# Fitting a nanobody to a strand edge and a charged helix

An exposed β-strand beside a helix poses a mixed chemical problem. The strand offers backbone hydrogen bonds, which demand precise alignment, while the helix intersperses hydrophobic side chains with acidic and basic ones, whose charges are costly to bury without a partner. Such a site occurs on the target, the molybdopterin synthase sulfur carrier subunit from Actinomycetota.

Target sequence: MGRVPVQANGISVTVRYFAAARAAAGAESETVVVVRPGTTVGELVERLAVRGSRLAEVLSRCSYLCDGIAVRDETQSLRSGDTIDVLPPFSGG

Starting nanobody: DVQLVESGGGLVQPGGSLRLSCAASGFLSGRSLLGWFRQAPGKEREFIGSITNSGDMIFYAVSEKGRFTISRDNSKNTLYLQMNSLRPEDTAVYYCAAIQPRSGRYLDYWGQGTLVTVSS

A model of the two together, with the target as the first chain:
Amino acid sequence: MGRVPVQANGISVTVRYFAAARAAAGAESETVVVVRPGTTVGELVERLAVRGSRLAEVLSRCSYLCDGIAVRDETQSLRSGDTIDVLPPFSGG
Amino acid sequence: DVQLVESGGGLVQPGGSLRLSCAASGFLSGRSLLGWFRQAPGKEREFIGSITNSGDMIFYAVSEKGRFTISRDNSKNTLYLQMNSLRPEDTAVYYCAAIQPRSGRYLDYWGQGTLVTVSS
């Protein structure tokens, strides 16, 4: 089943937060509408970090999946319908 | 400094619509976020969505499922929240916020809030 963006302008991605990232973000997930094609995972993460220093600190230590596949290079471009999972390190607290 | 004033709240019947406005004054960088949050009685403040001050990204909490749309009018320095298909569980105080990165931290600015009541 293909995804159809509900927003007319830009591409739509879903960000899902796990563990400490969920607490820091204040949400389990969010949809991001990205106006410019070619925006990267790294650029998305930078914008998420602007939400606050707590989330920024957690994000600096996270790894990321795109549609279940590890993001090894943050210059990877986003595509409409991508799901980005935000996984903090699992080391306890 | 940065000041935010919300307006447009009120009483509306289920299924109705409201458009909230947030007048912003003061300096915000292009990397800042302008956003909407809400807080229902007895609950934690909930993120609704935000837009970068440059306008290049818009963020929506998935729980809203396309009922809410965030937009800006740059000529008036005003942020909008269009809320459609309102339900009683949308009853809350709605806050406009601006979050600006500064020197490895952030500064957040909040409006006083506007009450939205959805009831038959």

Numbering is sequential along each chain and follows no antibody convention. All structures and changes in binding described here are predicted, not measured.

In the starting model, binder Asp56, Ile58 and Tyr60 pair through their backbones with target Val35, Val33 and Thr31, while side chains from all three CDR loops meet the helix. Each design makes substitutions in the template, meaning the best binder so far, and is compared with it.

## 1. Positions 33 and 59

Leu33→Phe + Phe59→Met scores about level with the template and is not retained. In CDR1, Phe33 rests against target Val50 and Arg51, as leucine does. In CDR2, Phe59 contacts target Val32, Arg47 and Leu48, whereas methionine keeps only Val32. Both substitutions may be tolerated, or their effects may cancel.

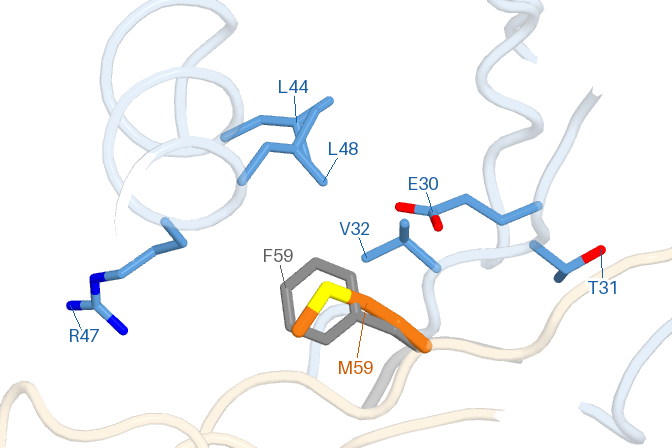
Phe59→Met, with the old side chain gray, the new one orange, and target Glu30, Thr31, Val32, Leu44, Arg47 and Leu48 blue. Dashes in these pictures mark polar contacts in a single prediction; the text counts only contacts that most of the models share.

## 2. Position 33

Leu33→Tyr scores below the template. Leucine lies against target Val50 and Arg51, but the tyrosine variant cannot be placed reliably. Since phenylalanine is accommodated in design 1, the added hydroxyl may be the difficulty, although that design also alters binder position 59.

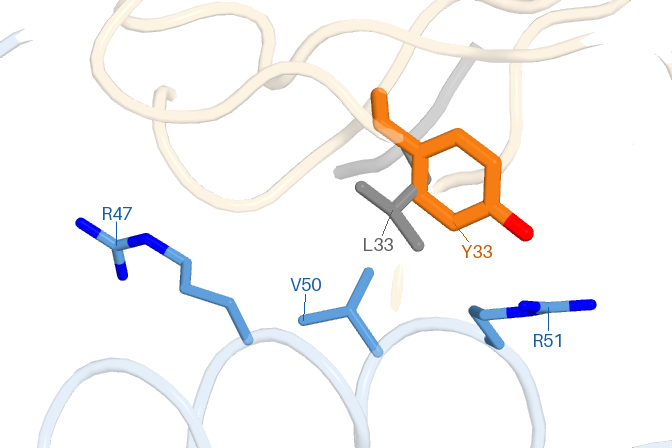
Leu33→Tyr beside target Arg47, Val50 and Arg51.

## 3. Position 59

With Phe59→Tyr, the design scores below the template. Its binding geometry is uncertain. The original ring sits among target Val32, Arg47 and Leu48, where a hydroxyl could crowd its neighbours or lose water without finding a hydrogen-bond partner.

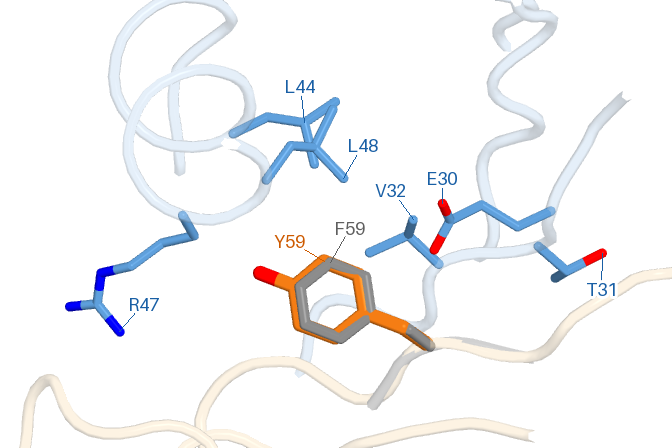
Phe59→Tyr with target Val32, Leu44, Arg47 and Leu48.

## 4. Positions 31 and 59

Arg31→Phe + Phe59→Glu scores below the template. The first substitution removes a positive charge in CDR1 near target Arg47; the second puts a carboxylate where a ring meets target Val32 and Leu48. Lost hydrophobic packing is a plausible cost, but no dependable model of the complex confirms it.

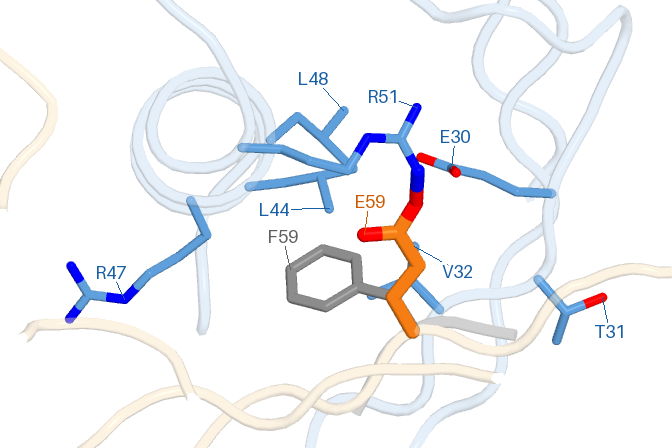
Phe59→Glu with target Glu30, Val32, Arg47, Leu48 and Arg51.

## 5. Positions 31 and 105

Arg31→Phe + Arg105→Ser scores on a par with the template, which stands. Phe31 avoids the like-charge approach to target Arg47 but only grazes that residue and Val50. Position 105 in CDR3 makes no persistent contact in either form, while binder Met57 gains contact with target Glu43. Removing the apparent repulsion brings no net benefit in this pairing.

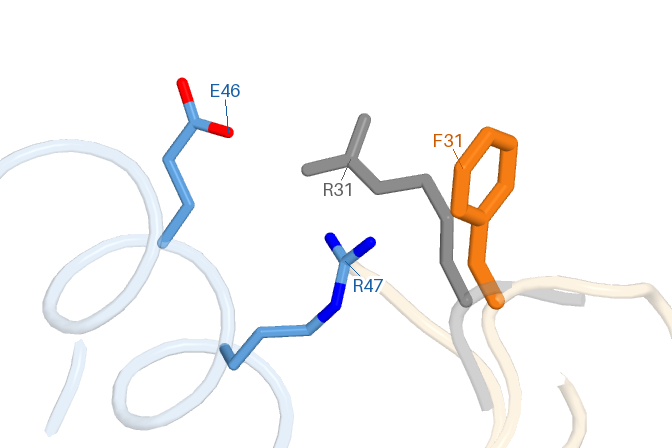
Arg31→Phe near target Glu46 and Arg47.

## 6. Positions 33 and 59

The combination Leu33→Trp + Phe59→Met scores below the template. Its contacts cannot be assigned with confidence, but it differs from design 1 only in having tryptophan instead of phenylalanine. The indole is probably too bulky for the space leucine occupies against target Val50 and Arg51.

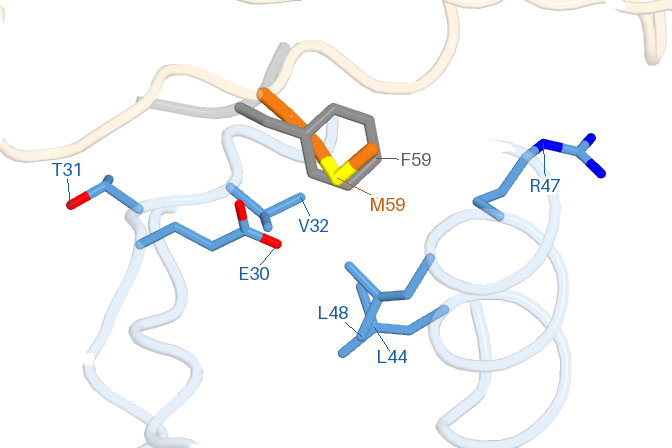
Phe59→Met among target Val32, Leu44, Arg47 and Leu48.

## 7. Positions 31 and 58

Arg31→Leu + Ile58→Ala scores below the template, and no reliable arrangement of the complex emerges. Leucine removes the charge near target Arg47. Ile58 in CDR2 bonds to target Val33 through its backbone, which alanine could also do, but β-branched residues favor an extended strand. Alanine may therefore loosen the pairing, though its effect is not isolated.

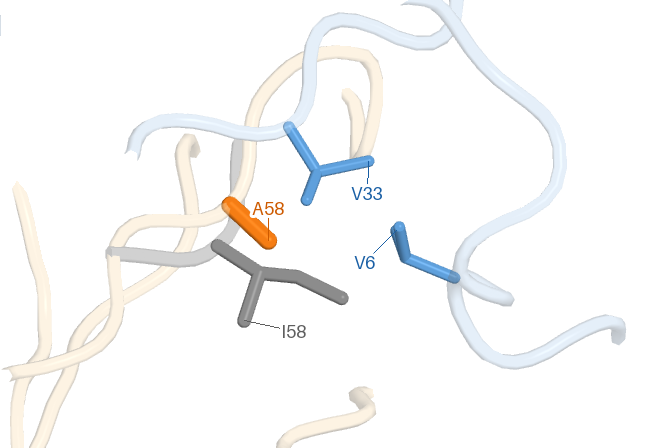
Ile58→Ala with target Val6 and Val33.

## 8. Position 99

Ile99→Thr scores much the same as the template and is set aside. In CDR3, isoleucine leans on target Arg51. Threonine keeps that contact, reaches target Val50 and hydrogen-bonds to the Arg51 backbone, while binder Phe59 gains contact with target Glu30. The new bond may merely repay the cost of desolvating the hydroxyl.

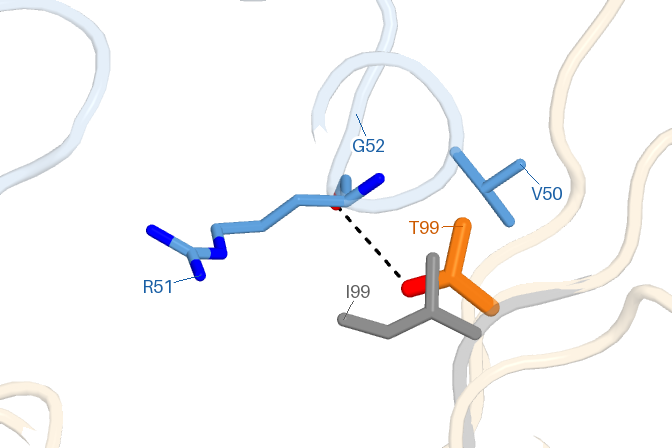
Ile99→Thr beside target Val50, Arg51 and Gly52.

## 9. Position 99

Ile99→Lys scores far above the template and is carried forward. Both side chains lie against target Arg51, so the contacts do not explain the gain. Lysine might pack through its methylene groups while its amine reaches toward carbonyls at the end of the helix, but this is conjecture.

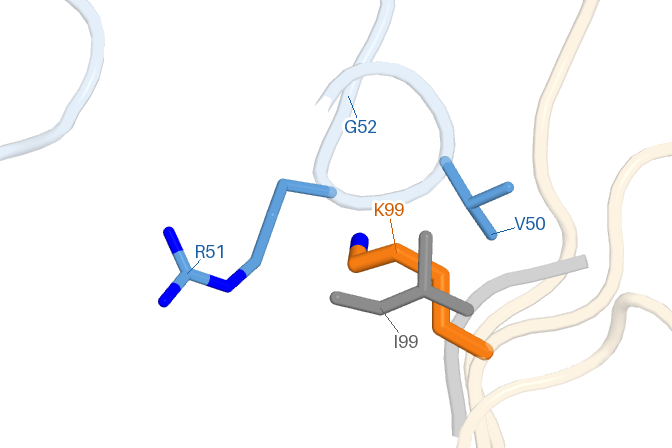
Ile99→Lys beside target Val50, Arg51 and Gly52.

## 10. Position 33

Made alongside the retained Lys99, Leu33→Tyr scores below the template. Tyrosine preserves leucine's contacts with target Val50 and Arg51, but binder Lys99 loses its packing against Arg51. Binder Tyr106 also loses its hydrogen bond to the target Ala49 backbone and its contact with Ser53, both present in this template. The larger side chain appears to displace CDR3.

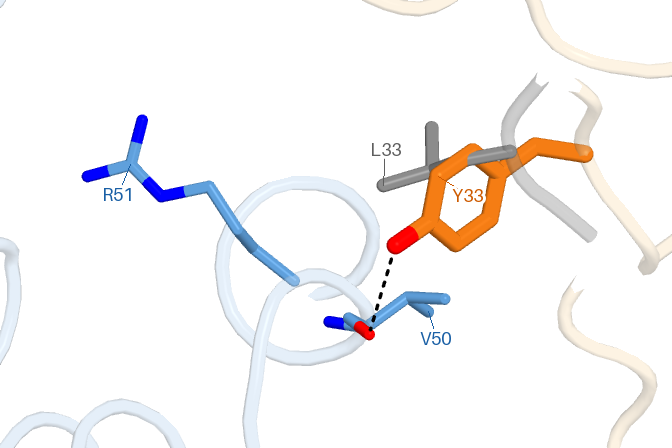
Leu33→Tyr against target Val50 and Arg51.

## 11. Positions 33 and 99

Leu33→Trp + Lys99→Val scores far below the template. Both original residues touch target Arg51, and the variant has no trustworthy placement. Excess bulk at position 33 and loss of the favorable lysine could each contribute, in unknown proportions.

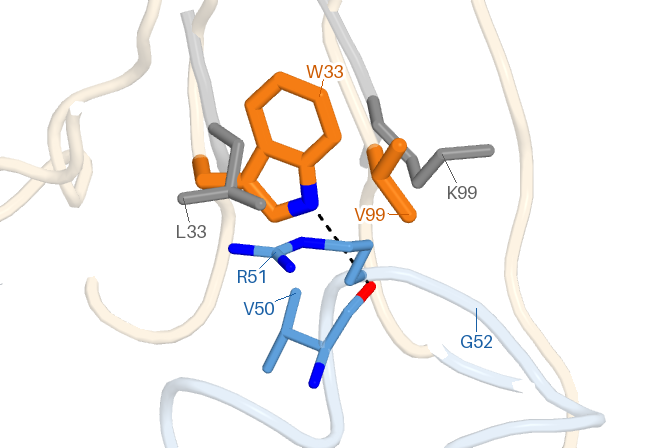
Leu33→Trp + Lys99→Val with target Val50, Arg51 and Gly52.

## 12. Positions 31 and 106

Arg31→Leu + Tyr106→Leu roughly ties with the template and is not kept. Here Arg31 forms a salt bridge with target Glu46, whereas leucine finds no lasting contact. In CDR3, Tyr106 bonds to the target Ala49 backbone and covers Val50, Gly52 and Ser53; leucine only brushes Val50 and Gly52. Binder Pro101 also leaves target Val50. The contacts do not explain why these losses carry no net cost.

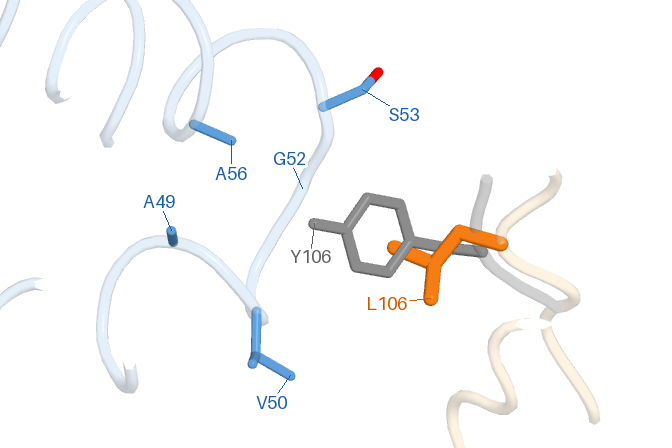
Tyr106→Leu with target Ala49, Val50, Gly52, Ser53 and Ala56.

## 13. Positions 56 and 106

A design bearing Asp56→Phe + Tyr106→Ser scores below the template. In CDR2, Phe56 retains the backbone bond to target Val35 but trades the salt bridge with Arg47 for packing against Arg36, Thr39 and Arg47. Binder Ser106 gives up tyrosine's hydrogen bond and packing, scarcely reaching target Val50. Either loss could be responsible.

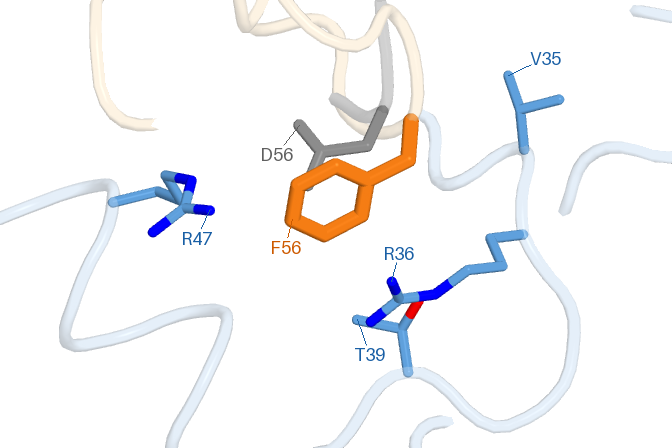
Asp56→Phe with target Val35, Arg36, Thr39 and Arg47.

## 14. Positions 99 and 106

Lys99→Phe + Tyr106→Ile scores about even with the template, which stays. Phe99 contacts target Val50 as well as Arg51. Binder Ile106 keeps target Val50 and Gly52 but loses Ser53 and the Ala49 bond, and binder Tyr60 loses contact with target Val33. Aromatic packing may compensate for the lysine, at least in this combination.

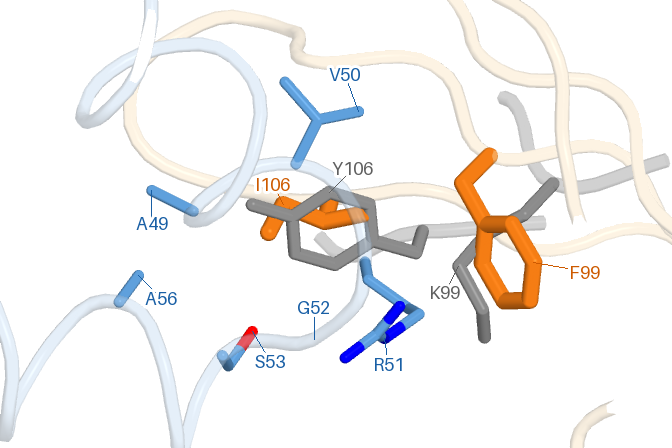
Lys99→Phe + Tyr106→Ile with target Ala49, Val50, Arg51, Gly52 and Ser53.

## 15. Position 56

Asp56→Glu scores below the template. The backbone bond to target Val35 and the salt bridge with target Arg47 both persist, so no lost contact accounts for the drop. The longer, more flexible side chain may pay more to hold the same interaction.

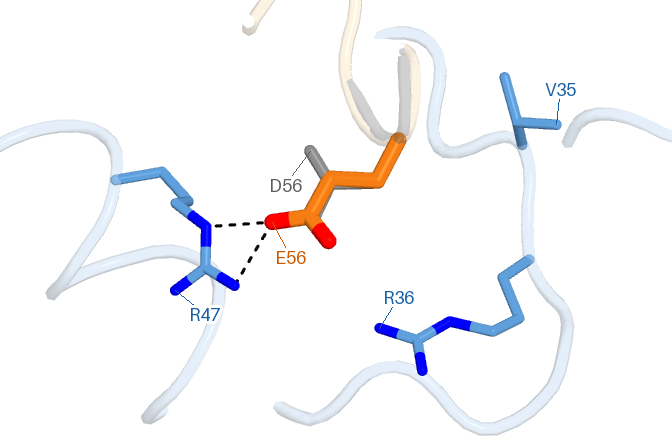
Asp56→Glu near target Val35, Arg36 and Arg47.

## 16. Position 56

With Asp56→Asn, the binder scores below the template. Asparagine keeps the backbone bond to target Val35, touches Arg36, and hydrogen-bonds to the Arg36 backbone and Thr39, but forfeits the Arg47 salt bridge. Taken with design 15, this suggests that aspartate's charge and short reach both matter.

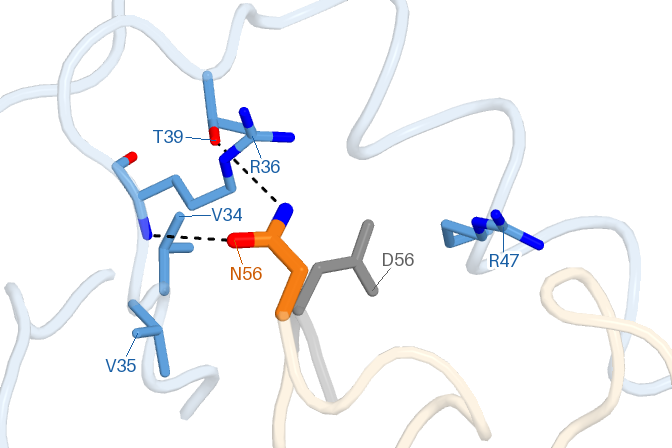
Asp56→Asn with target Val34, Val35, Arg36, Thr39 and Arg47.

## 17. Positions 56 and 59

Asp56→Tyr + Phe59→Met scores far below the template, and the complex is too uncertain to interpret. The pair removes both the carboxylate that engages target Arg47 and the ring that rests on Val32, Arg47 and Leu48. CDR2 probably loses much of its hold on the helix.

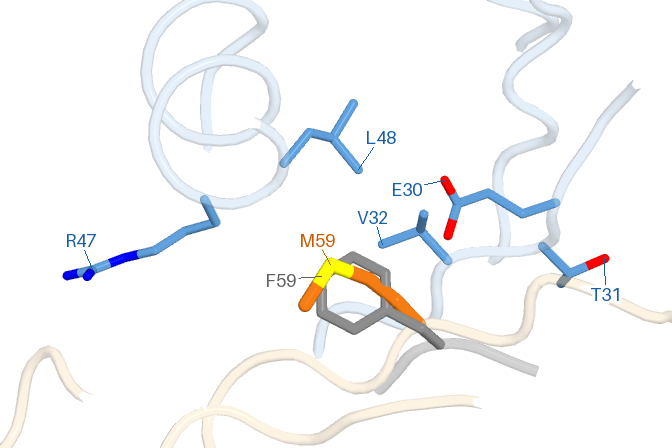
Phe59→Met with target Glu30, Thr31, Val32, Arg47 and Leu48.

## 18. Positions 31 and 101

Arg31→Asp + Pro101→Val scores far above the template and replaces it. Charge reversal exchanges a salt bridge with target Glu46 for one with Arg47, although Asp31 stays close to the like-charged Glu46. In CDR3, Val101 contacts target Val50, as proline does. Binder Tyr106 gains target Ala56 but loses its Ala49 bond, and binder Met57 leaves target Val32. The gain may reflect the new charge pairing, a loop freed from proline's constraint, or both.

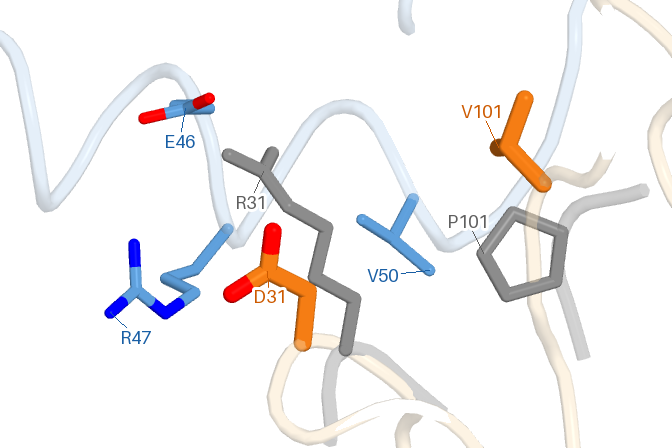
Arg31→Asp + Pro101→Val with target Glu46, Arg47 and Val50.

## What the target asks of a binder

The best design overall carries Arg31→Asp + Ile99→Lys + Pro101→Val. It scores far above the starting nanobody, and its interface is predicted with confidence.

Final sequence: DVQLVESGGGLVQPGGSLRLSCAASGFLSGDSLLGWFRQAPGKEREFIGSITNSGDMIFYAVSEKGRFTISRDNSKNTLYLQMNSLRPEDTAVYYCAAKQVRSGRYLDYWGQGTLVTVSS

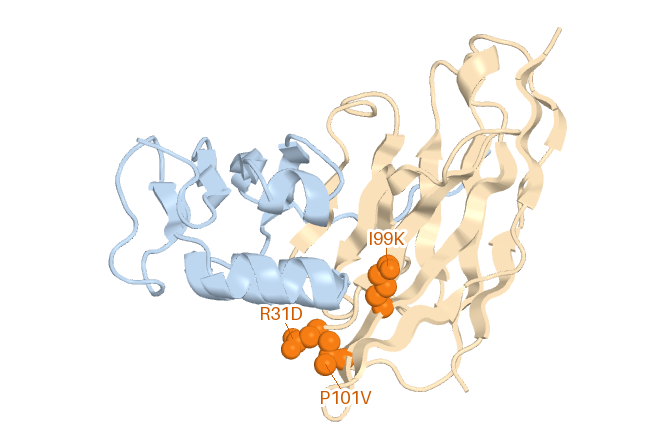
The final complex, with the target pale blue, the binder pale orange and side chains that differ from the start as orange spheres.

The predictions favor a binder that pairs its backbone with the target strand through Asp56, Ile58 and Tyr60, and surrounds target Arg47 with short acidic side chains. Aspartate is preferred at binder position 56 and, in combination with Val101, at position 31. Hydrophobic support comes from binder Met57 against target Leu44, and binder Phe59 against target Val32 and Leu48.

At the end of the helix, the models favor a compact leucine at binder position 33 and lysine at 99, both against target Arg51; phenylalanine at 99 is comparable when paired with Ile106. Binder Val101 and Tyr106 cover target Val50, and aliphatic residues at 106 appear tolerable in the combinations tried.

The predictions argue against tyrosine or tryptophan at binder position 33, tyrosine at 59, and even conservative replacement of Asp56. Glutamate at 59, alanine at 58 and serine at 106 also appear best avoided, although each is seen only alongside another substitution.